Reshaping a minibinder against Pseudomonas RspD

RspD is a type III secretion protein from Pseudomonas. The site considered here combines two helical stretches with their neighboring loops, and mixes nonpolar surface with several positively charged side chains.

The target sequence, which may be one domain of the protein, is: MLHLVQASPPQRDRMLTLIGSVCQPVRDHLLEEDEYLWCQRLAKALPADSRVLNTDDPLQYLRAWVEPAVWQRLRLGFANKRVVDLERYSNLPDRHGRLDTLWRAVIWRATAITNDHAWP

The starting design, an 83-residue minibinder, is: STPAEAAELAAAEEQVRKIKKFLTHNLKELVAKVKKSPKKIKKLKRLKKKYFKLIDEALANGASQNEIFGYNMDLLFSMDDVV

Structure prediction before any mutation:
Amino acid sequence: MLHLVQASPPQRDRMLTLIGSVCQPVRDHLLEEDEYLWCQRLAKALPADSRVLNTDDPLQYLRAWVEPAVWQRLRLGFANKRVVDLERYSNLPDRHGRLDTLWRAVIWRATAITNDHAWP
Amino acid sequence: STPAEAAELAAAEEQVRKIKKFLTHNLKELVAKVKKSPKKIKKLKRLKKKYFKLIDEALANGASQNEIFGYNMDLLFSMDDVV
């Protein structure tokens, strides 16, 4: 949680791309092949109910994961129109804590790569 | 122990609690999926026992939260490979 709050905008965008790819089929090549394959492997391994909660904007997964007070801070780092549009919808339910494991897996994947100083 | 060290241990213990809750729920769903195969059920339960022990030992030995989460990912993928 603290790592995401203090992540740079490029780090956040990368994590949002990863979680979007895990939760929804990726039709374009926004990710390197090994990252895409990892997302597919994780999506296959997750229980089916975590895959039925689709959204048009992966930022909904962040909003649903963090506490409301944390969201009030994080929302300031995104375009106002995007946030207003996103907040028109009810928060995504997370009945079994699957979203926490999903986010931790994405963060874990992203930080494992940065251990080799791969991040710009 | 210092307050910072106590807070770090508490966070690691909470992480392990959340990991075990998630993996236990996932195991229930996989068992239901393969309920006509006693061999697969037995293998899934053995995998859970093995990796929960590794996670507990890692926590006791002061492994990083990142290293502990690696065991979570290994178990998750290993269970899926059985199914």

One side of the target's site runs from Trp38 to Pro47 and the other from His96 to Thr111. The binder meets them with its first and third helices. Each mutant carries one swap in the binder and is compared with the template, meaning the best design so far, initially the starting design. All structures and outcomes here are computed, and none has been measured in an experiment.

Our model suggests that Lys18→Asp, on the first helix, leaves recognition of the target about the same. Lys18 sits near the target's Arg104, putting positive charges side by side. Aspartate removes that mismatch but only grazes the arginine, which may be why reversing the charge earns nothing. The template keeps lysine.

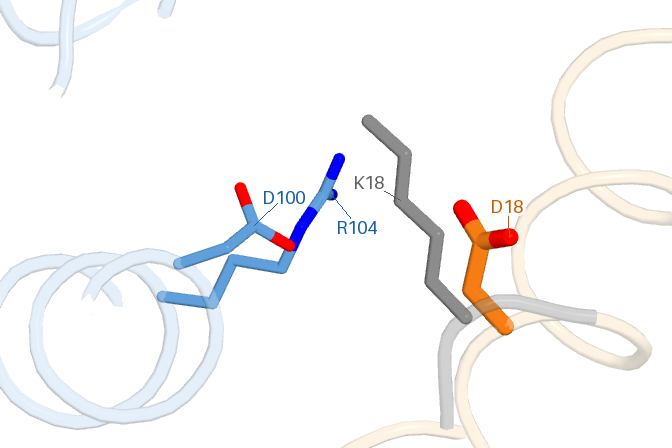
Lys18→Asp beside target Asp100 and Arg104, with the old side chain in gray, the new one in orange and target residues in blue. Only one of the repeated predictions is pictured each time, with dashes for its possible hydrogen bonds; only those that persist from model to model count as bonds in the text.

In terms of predicted binding, Phe77→Leu, on the third helix, is a step backward. The phenylalanine ring rests against the target's Arg41, Leu42 and Ala45, whereas the mutant cannot be placed reliably on the target. Leucine is also nonpolar, so the loss probably reflects its smaller size or lack of a flat face. Phe77 stays.

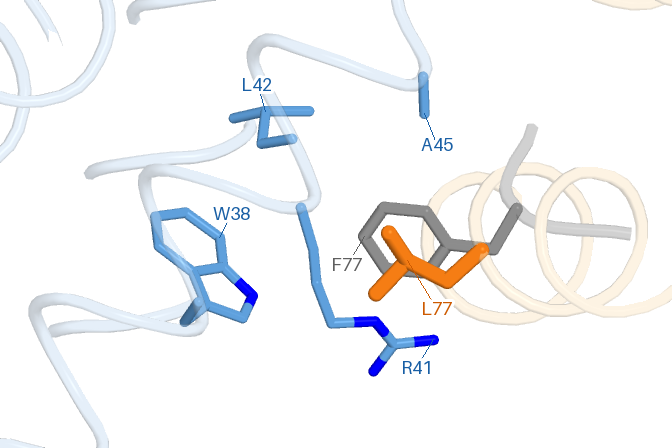
Phe77→Leu with target Trp38, Arg41, Leu42 and Ala45.

Phe22→Asn, on the first helix, yields a binder predicted to grip about as firmly as the template. Phenylalanine lies against the target's Leu46 and Thr101, while asparagine hydrogen-bonds to Thr101. The polar contact may compensate for the lost packing, but an even trade is not carried forward.

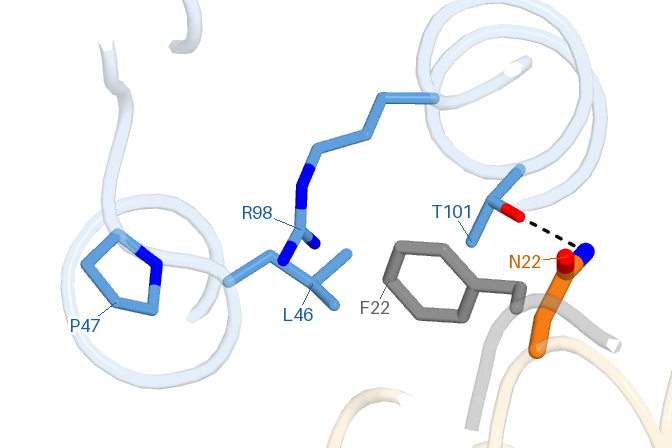
Phe22→Asn with target Leu46, Pro47, Arg98 and Thr101.

For Phe22→Gln, the computed change in binding is essentially nil. Glutamine only brushes the target's Gly97 and Thr101, and elsewhere the binder's Asp80 stops packing against target Lys44. Since this mutant holds level without asparagine's hydrogen bond, a simpler reading is that the ring at position 22 contributes little. The template is unchanged.

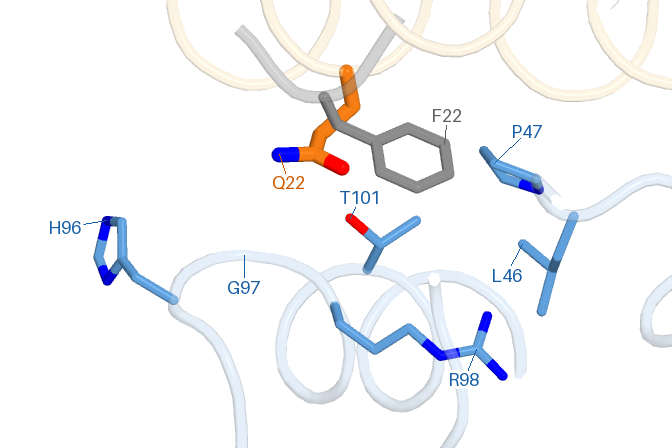
Phe22→Gln with target Leu46, Pro47, Gly97 and Thr101.

For the Phe69→Lys mutant, we'd expect much weaker binding than the template's. From the third helix, Phe69 nestles against the target's Arg104, Ala105 and Trp108. With lysine, no dependable bound arrangement emerges. Losing the ring and bringing a positive charge toward Arg104 could both hurt, and this rejected swap cannot separate the two effects.

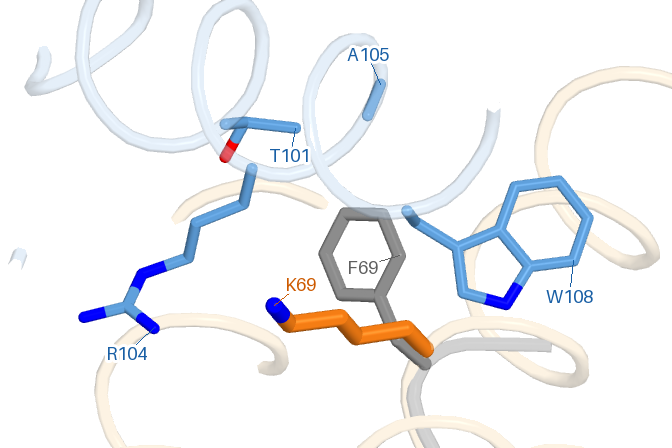
Phe69→Lys laid onto the template's pose, with target Arg104, Ala105 and Trp108.

Met73→Tyr, one turn along the same helix, is a probable impairment in the model. Both side chains contact the target's Ala105 and Trp108, but the mutant loses the packing between binder Asp80 and target Lys44. A rigid ring may fit less comfortably than flexible methionine, although the local contacts do not show why. Methionine remains.

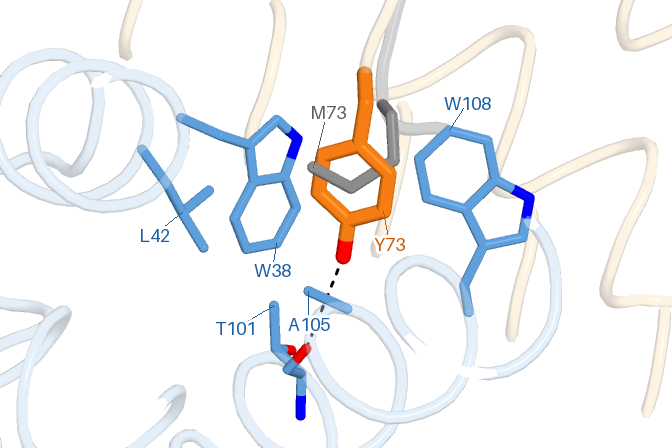
Met73→Tyr with target Trp38, Leu42, Ala105 and Trp108.

Our model suggests that Asp81→Glu, near the end of the third helix, has no real effect on recognition. Either acid forms a salt bridge with the target's Arg41, whose flexible side chain can presumably accommodate the extra length. The template retains aspartate.

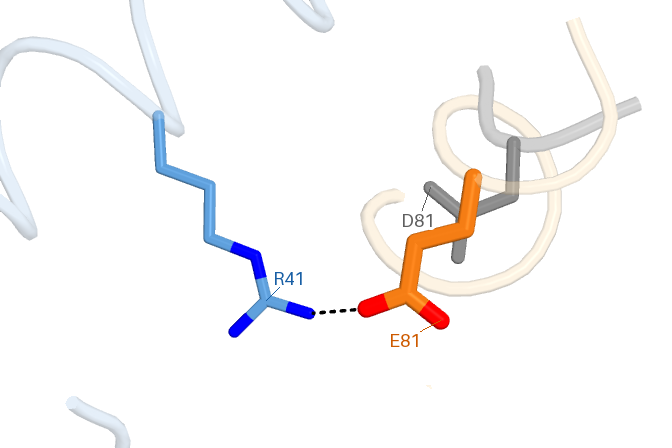
Asp81→Glu beside target Arg41.

In terms of predicted binding, Leu76→Ala is a large step backward. Leucine reaches from the third helix to the target's Ala45, and trimming it to a methyl group leaves the binder's placement uncertain. This modest-looking contact may fill a space that alanine leaves open. The swap is dropped.

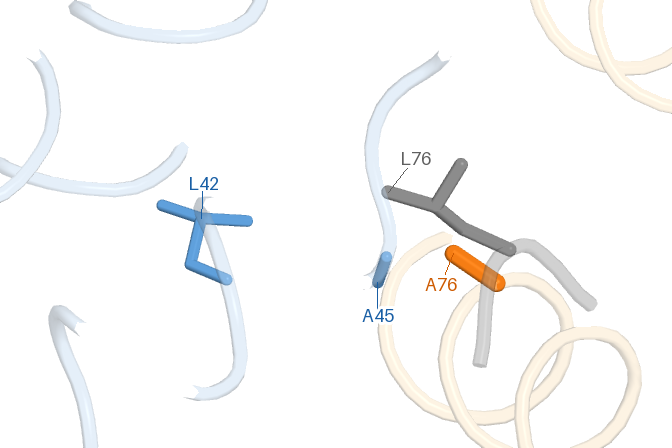
Leu76→Ala with target Leu42 and Ala45.

Leu76→Met yields a binder expected to hold the target about as firmly as the template does. Methionine leans on the target's Leu42 instead of Ala45. Taken with the alanine mutant, this suggests that the position needs nonpolar bulk but allows some freedom of shape. Leucine stays.

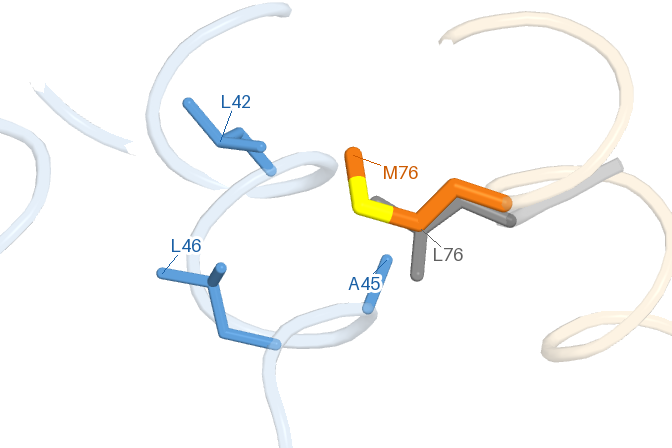
Leu76→Met with target Leu42, Ala45 and Leu46.

For Phe69→Leu, the computed change in binding is a steep decrease. The ring that lies against the target's Arg104, Ala105 and Trp108 is gone, and the model finds no convincing complex. Leucine is uncharged, so repulsion cannot explain both losses at this position. The broad aromatic face is the likelier requirement, and Phe69 is retained.

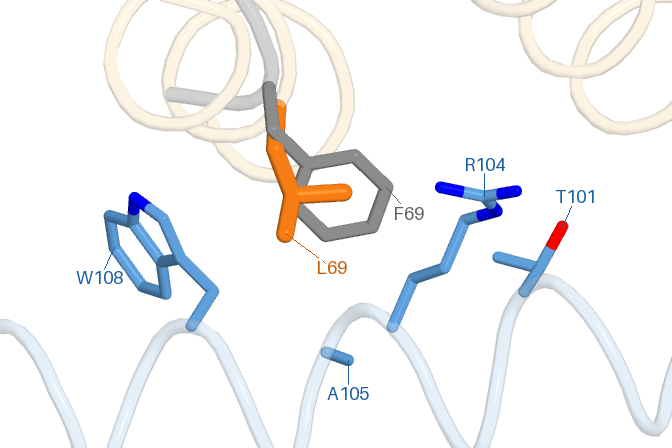
Phe69→Leu laid onto the template's pose, with target Arg104, Ala105 and Trp108.

For the Lys18→Ile mutant, we'd expect binding on par with the template's. Isoleucine removes the positive charge near the target's Arg104 but makes no lasting contact of its own. Neither reversing nor removing the charge helps, so the apparent repulsion probably costs little. Lysine again remains.

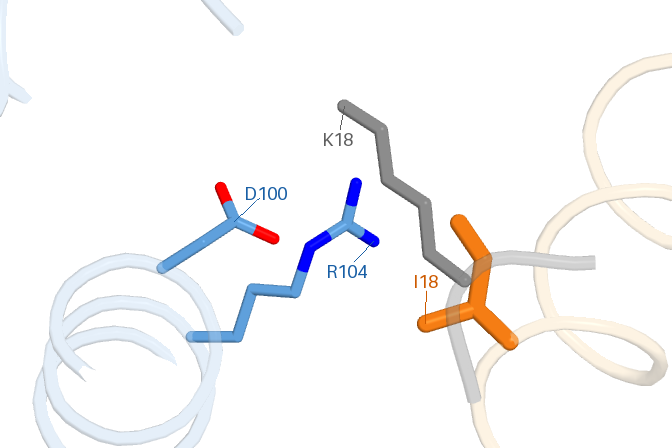
Lys18→Ile with target Asp100 and Arg104.

Glu29→Asp, on the first helix, is a probable wash in the model. The shorter acid still touches the target's Pro47 and no longer sits close to its negatively charged Asp49. Binder Asn26 also gains a hydrogen bond to the backbone of target Ala45. These changes look favorable, yet they bring no clear predicted benefit, and the swap is not kept.

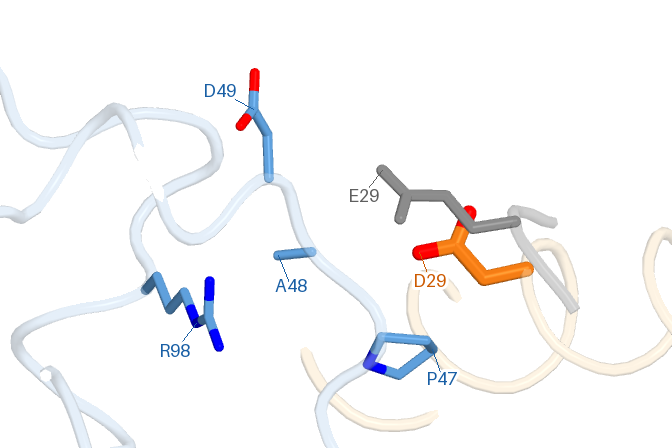
Glu29→Asp with target Pro47, Ala48, Asp49 and Arg98.

Our model suggests that Asp80→Ser, on the third helix, enhances recognition of the target. Aspartate presses against the target's Lys44 and Ala45 and forms a salt bridge with the lysine, while serine keeps only the Ala45 contact. Salt bridges do not always repay the cost of stripping water from charged groups, and a small neutral residue may sit more easily against this helix. This mutant becomes the template.

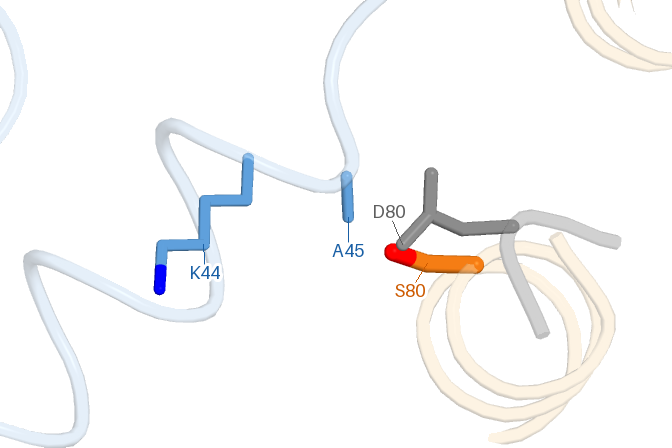
Asp80→Ser with target Lys44 and Ala45.

In terms of predicted binding, His25→Phe, on the first helix, improves on the new template. Histidine, which hydrogen-bonds to the target's Arg98 in the starting design, rests on its Pro47 in the Ser80 template. Phenylalanine lies against target His96 instead, plausibly a good partner for a nonpolar ring.

The effects spread. Binder Phe22 and Leu30 pick up contacts with target Gly97 and Pro47, respectively, and binder Ser80 hydrogen-bonds to the backbone of target Arg41. Meanwhile, binder Asn26 leaves Pro47, and a backbone hydrogen bond between binder Asn66 and target Trp108 disappears. The gain may therefore owe something to a wider resettling. Phe25 joins Ser80 in the template.

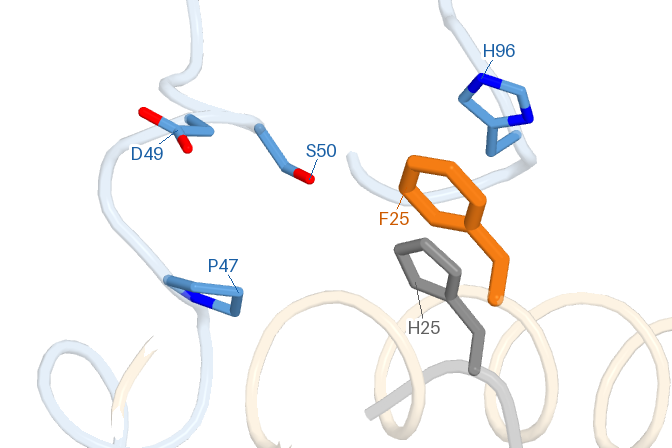
His25→Phe with target Pro47, Asp49, Ser50 and His96.

Gln65→Glu, on the third helix, yields a binder whose predicted grip about matches the template's. Neither residue makes a sustained contact with the target. A negative charge might seem suited to a site containing Arg104, but without a direct partner it appears to add nothing. Glutamine stays.

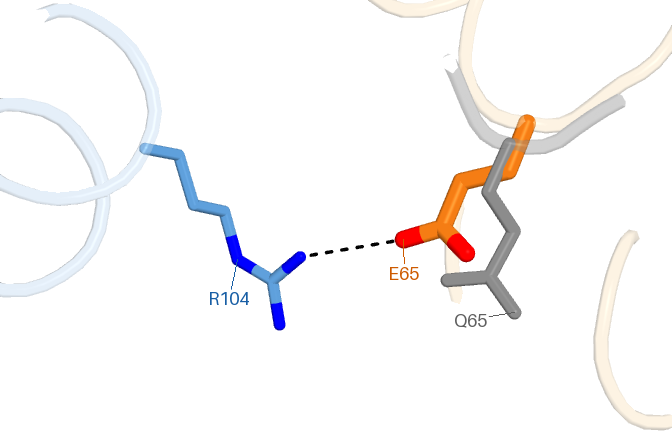
Gln65→Glu with target Arg104.

For Phe77→Trp, the computed change in binding is negligible. In the current template, Phe77 touches the target's Trp38, Arg41, Leu42 and Trp119. Tryptophan keeps all but Trp119, while binder Leu76 gains packing against target Leu46, and binder Ser80 against target Arg41. Given the earlier loss with leucine, the position seems to prefer a large aromatic side chain, with either ring serving. The template keeps phenylalanine.

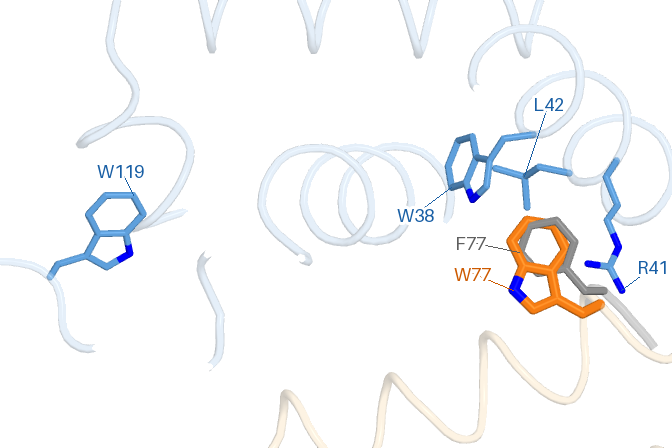
Phe77→Trp with target Trp38, Arg41, Leu42 and Trp119.

For the Ser80→Glu mutant, we'd expect far weaker binding than the template's. Serine tucks against the target's Ala45 and hydrogen-bonds to the backbone of its Arg41, whereas the glutamate mutant has no well-defined position on the target. Both acids now trail serine despite the nearby target Lys44, which suggests that this spot is too tight for a larger, charged group. Serine is kept.

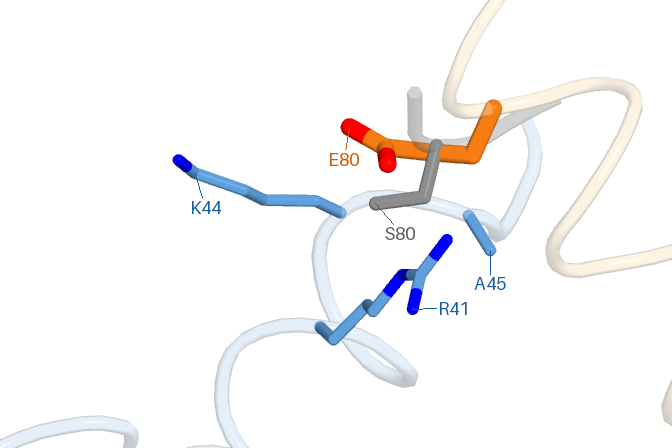
Ser80→Glu with target Arg41, Lys44 and Ala45.

Asn26→Arg, on the first helix, is a probable improvement in the model. Asparagine hydrogen-bonds to the backbone of the target's Ala45. Arginine extends this bonding to the backbone of Lys44, Ala45 and Leu46, and also lies along Leu46 and Pro47. The target's helix ends here, and such ends expose carbonyl oxygens, which likely suit a long, positively charged hydrogen-bond donor.

Elsewhere, binder Phe22 and Phe25 gain contact with target Pro47, and the bond between binder Asn66 and target Trp108 returns. In exchange, Phe22 leaves target Leu46, binder Leu30 leaves Pro47, and binder Ser80 loses its hydrogen bond to target Arg41. Arg26 is carried forward.

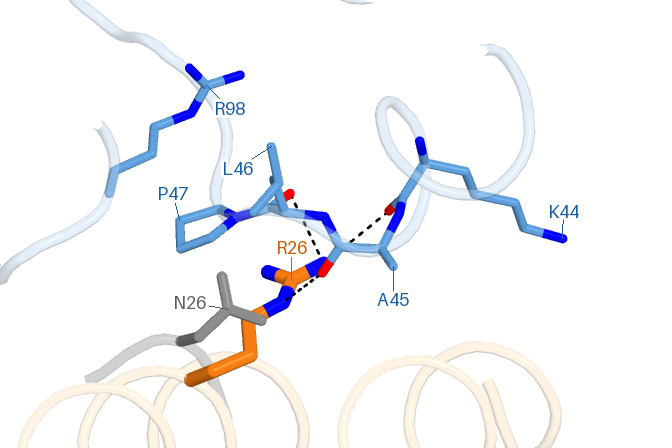
Asn26→Arg with target Lys44, Ala45, Leu46, Pro47 and Arg98.

The best design overall combines His25→Phe, Asn26→Arg and Asp80→Ser. It is predicted to bind far better than the starting design, and its interface is modelled with confidence.

Its sequence is: STPAEAAELAAAEEQVRKIKKFLTFRLKELVAKVKKSPKKIKKLKRLKKKYFKLIDEALANGASQNEIFGYNMDLLFSMSDVV

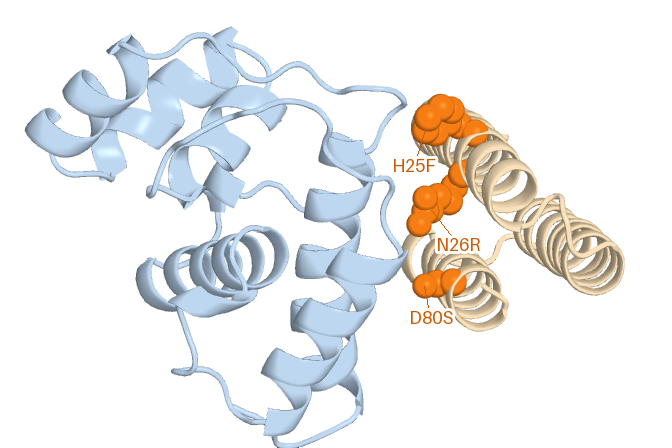
The whole final complex, with the target in pale blue, the binder in pale orange and the side chains that differ from the start as orange spheres.

Against RspD, the predictions favor a binder anchored by a nonpolar stripe on its third helix. Position 69 calls for phenylalanine against the target's Arg104, Ala105 and Trp108, with flexible methionine beside it at 73. Position 76 needs the bulk of leucine or methionine, and 77 an aromatic ring against the target's Trp38, Arg41 and Leu42. At the end of the stripe, small, neutral serine is preferred at 80, while either acid at 81 pairs with target Arg41.

On the first helix, the predictions favor phenylalanine at 25, against the target's Pro47 and His96, and arginine at 26, reaching the target's backbone from Lys44 to Leu46. Binder positions 18, 22, 29 and 65 are largely indifferent to the swaps tried. The changes to avoid, according to the model, are removing the ring at 69 or 77, shrinking 76 to alanine, putting tyrosine at 73, and placing an acid at 80, even though a salt bridge is available there.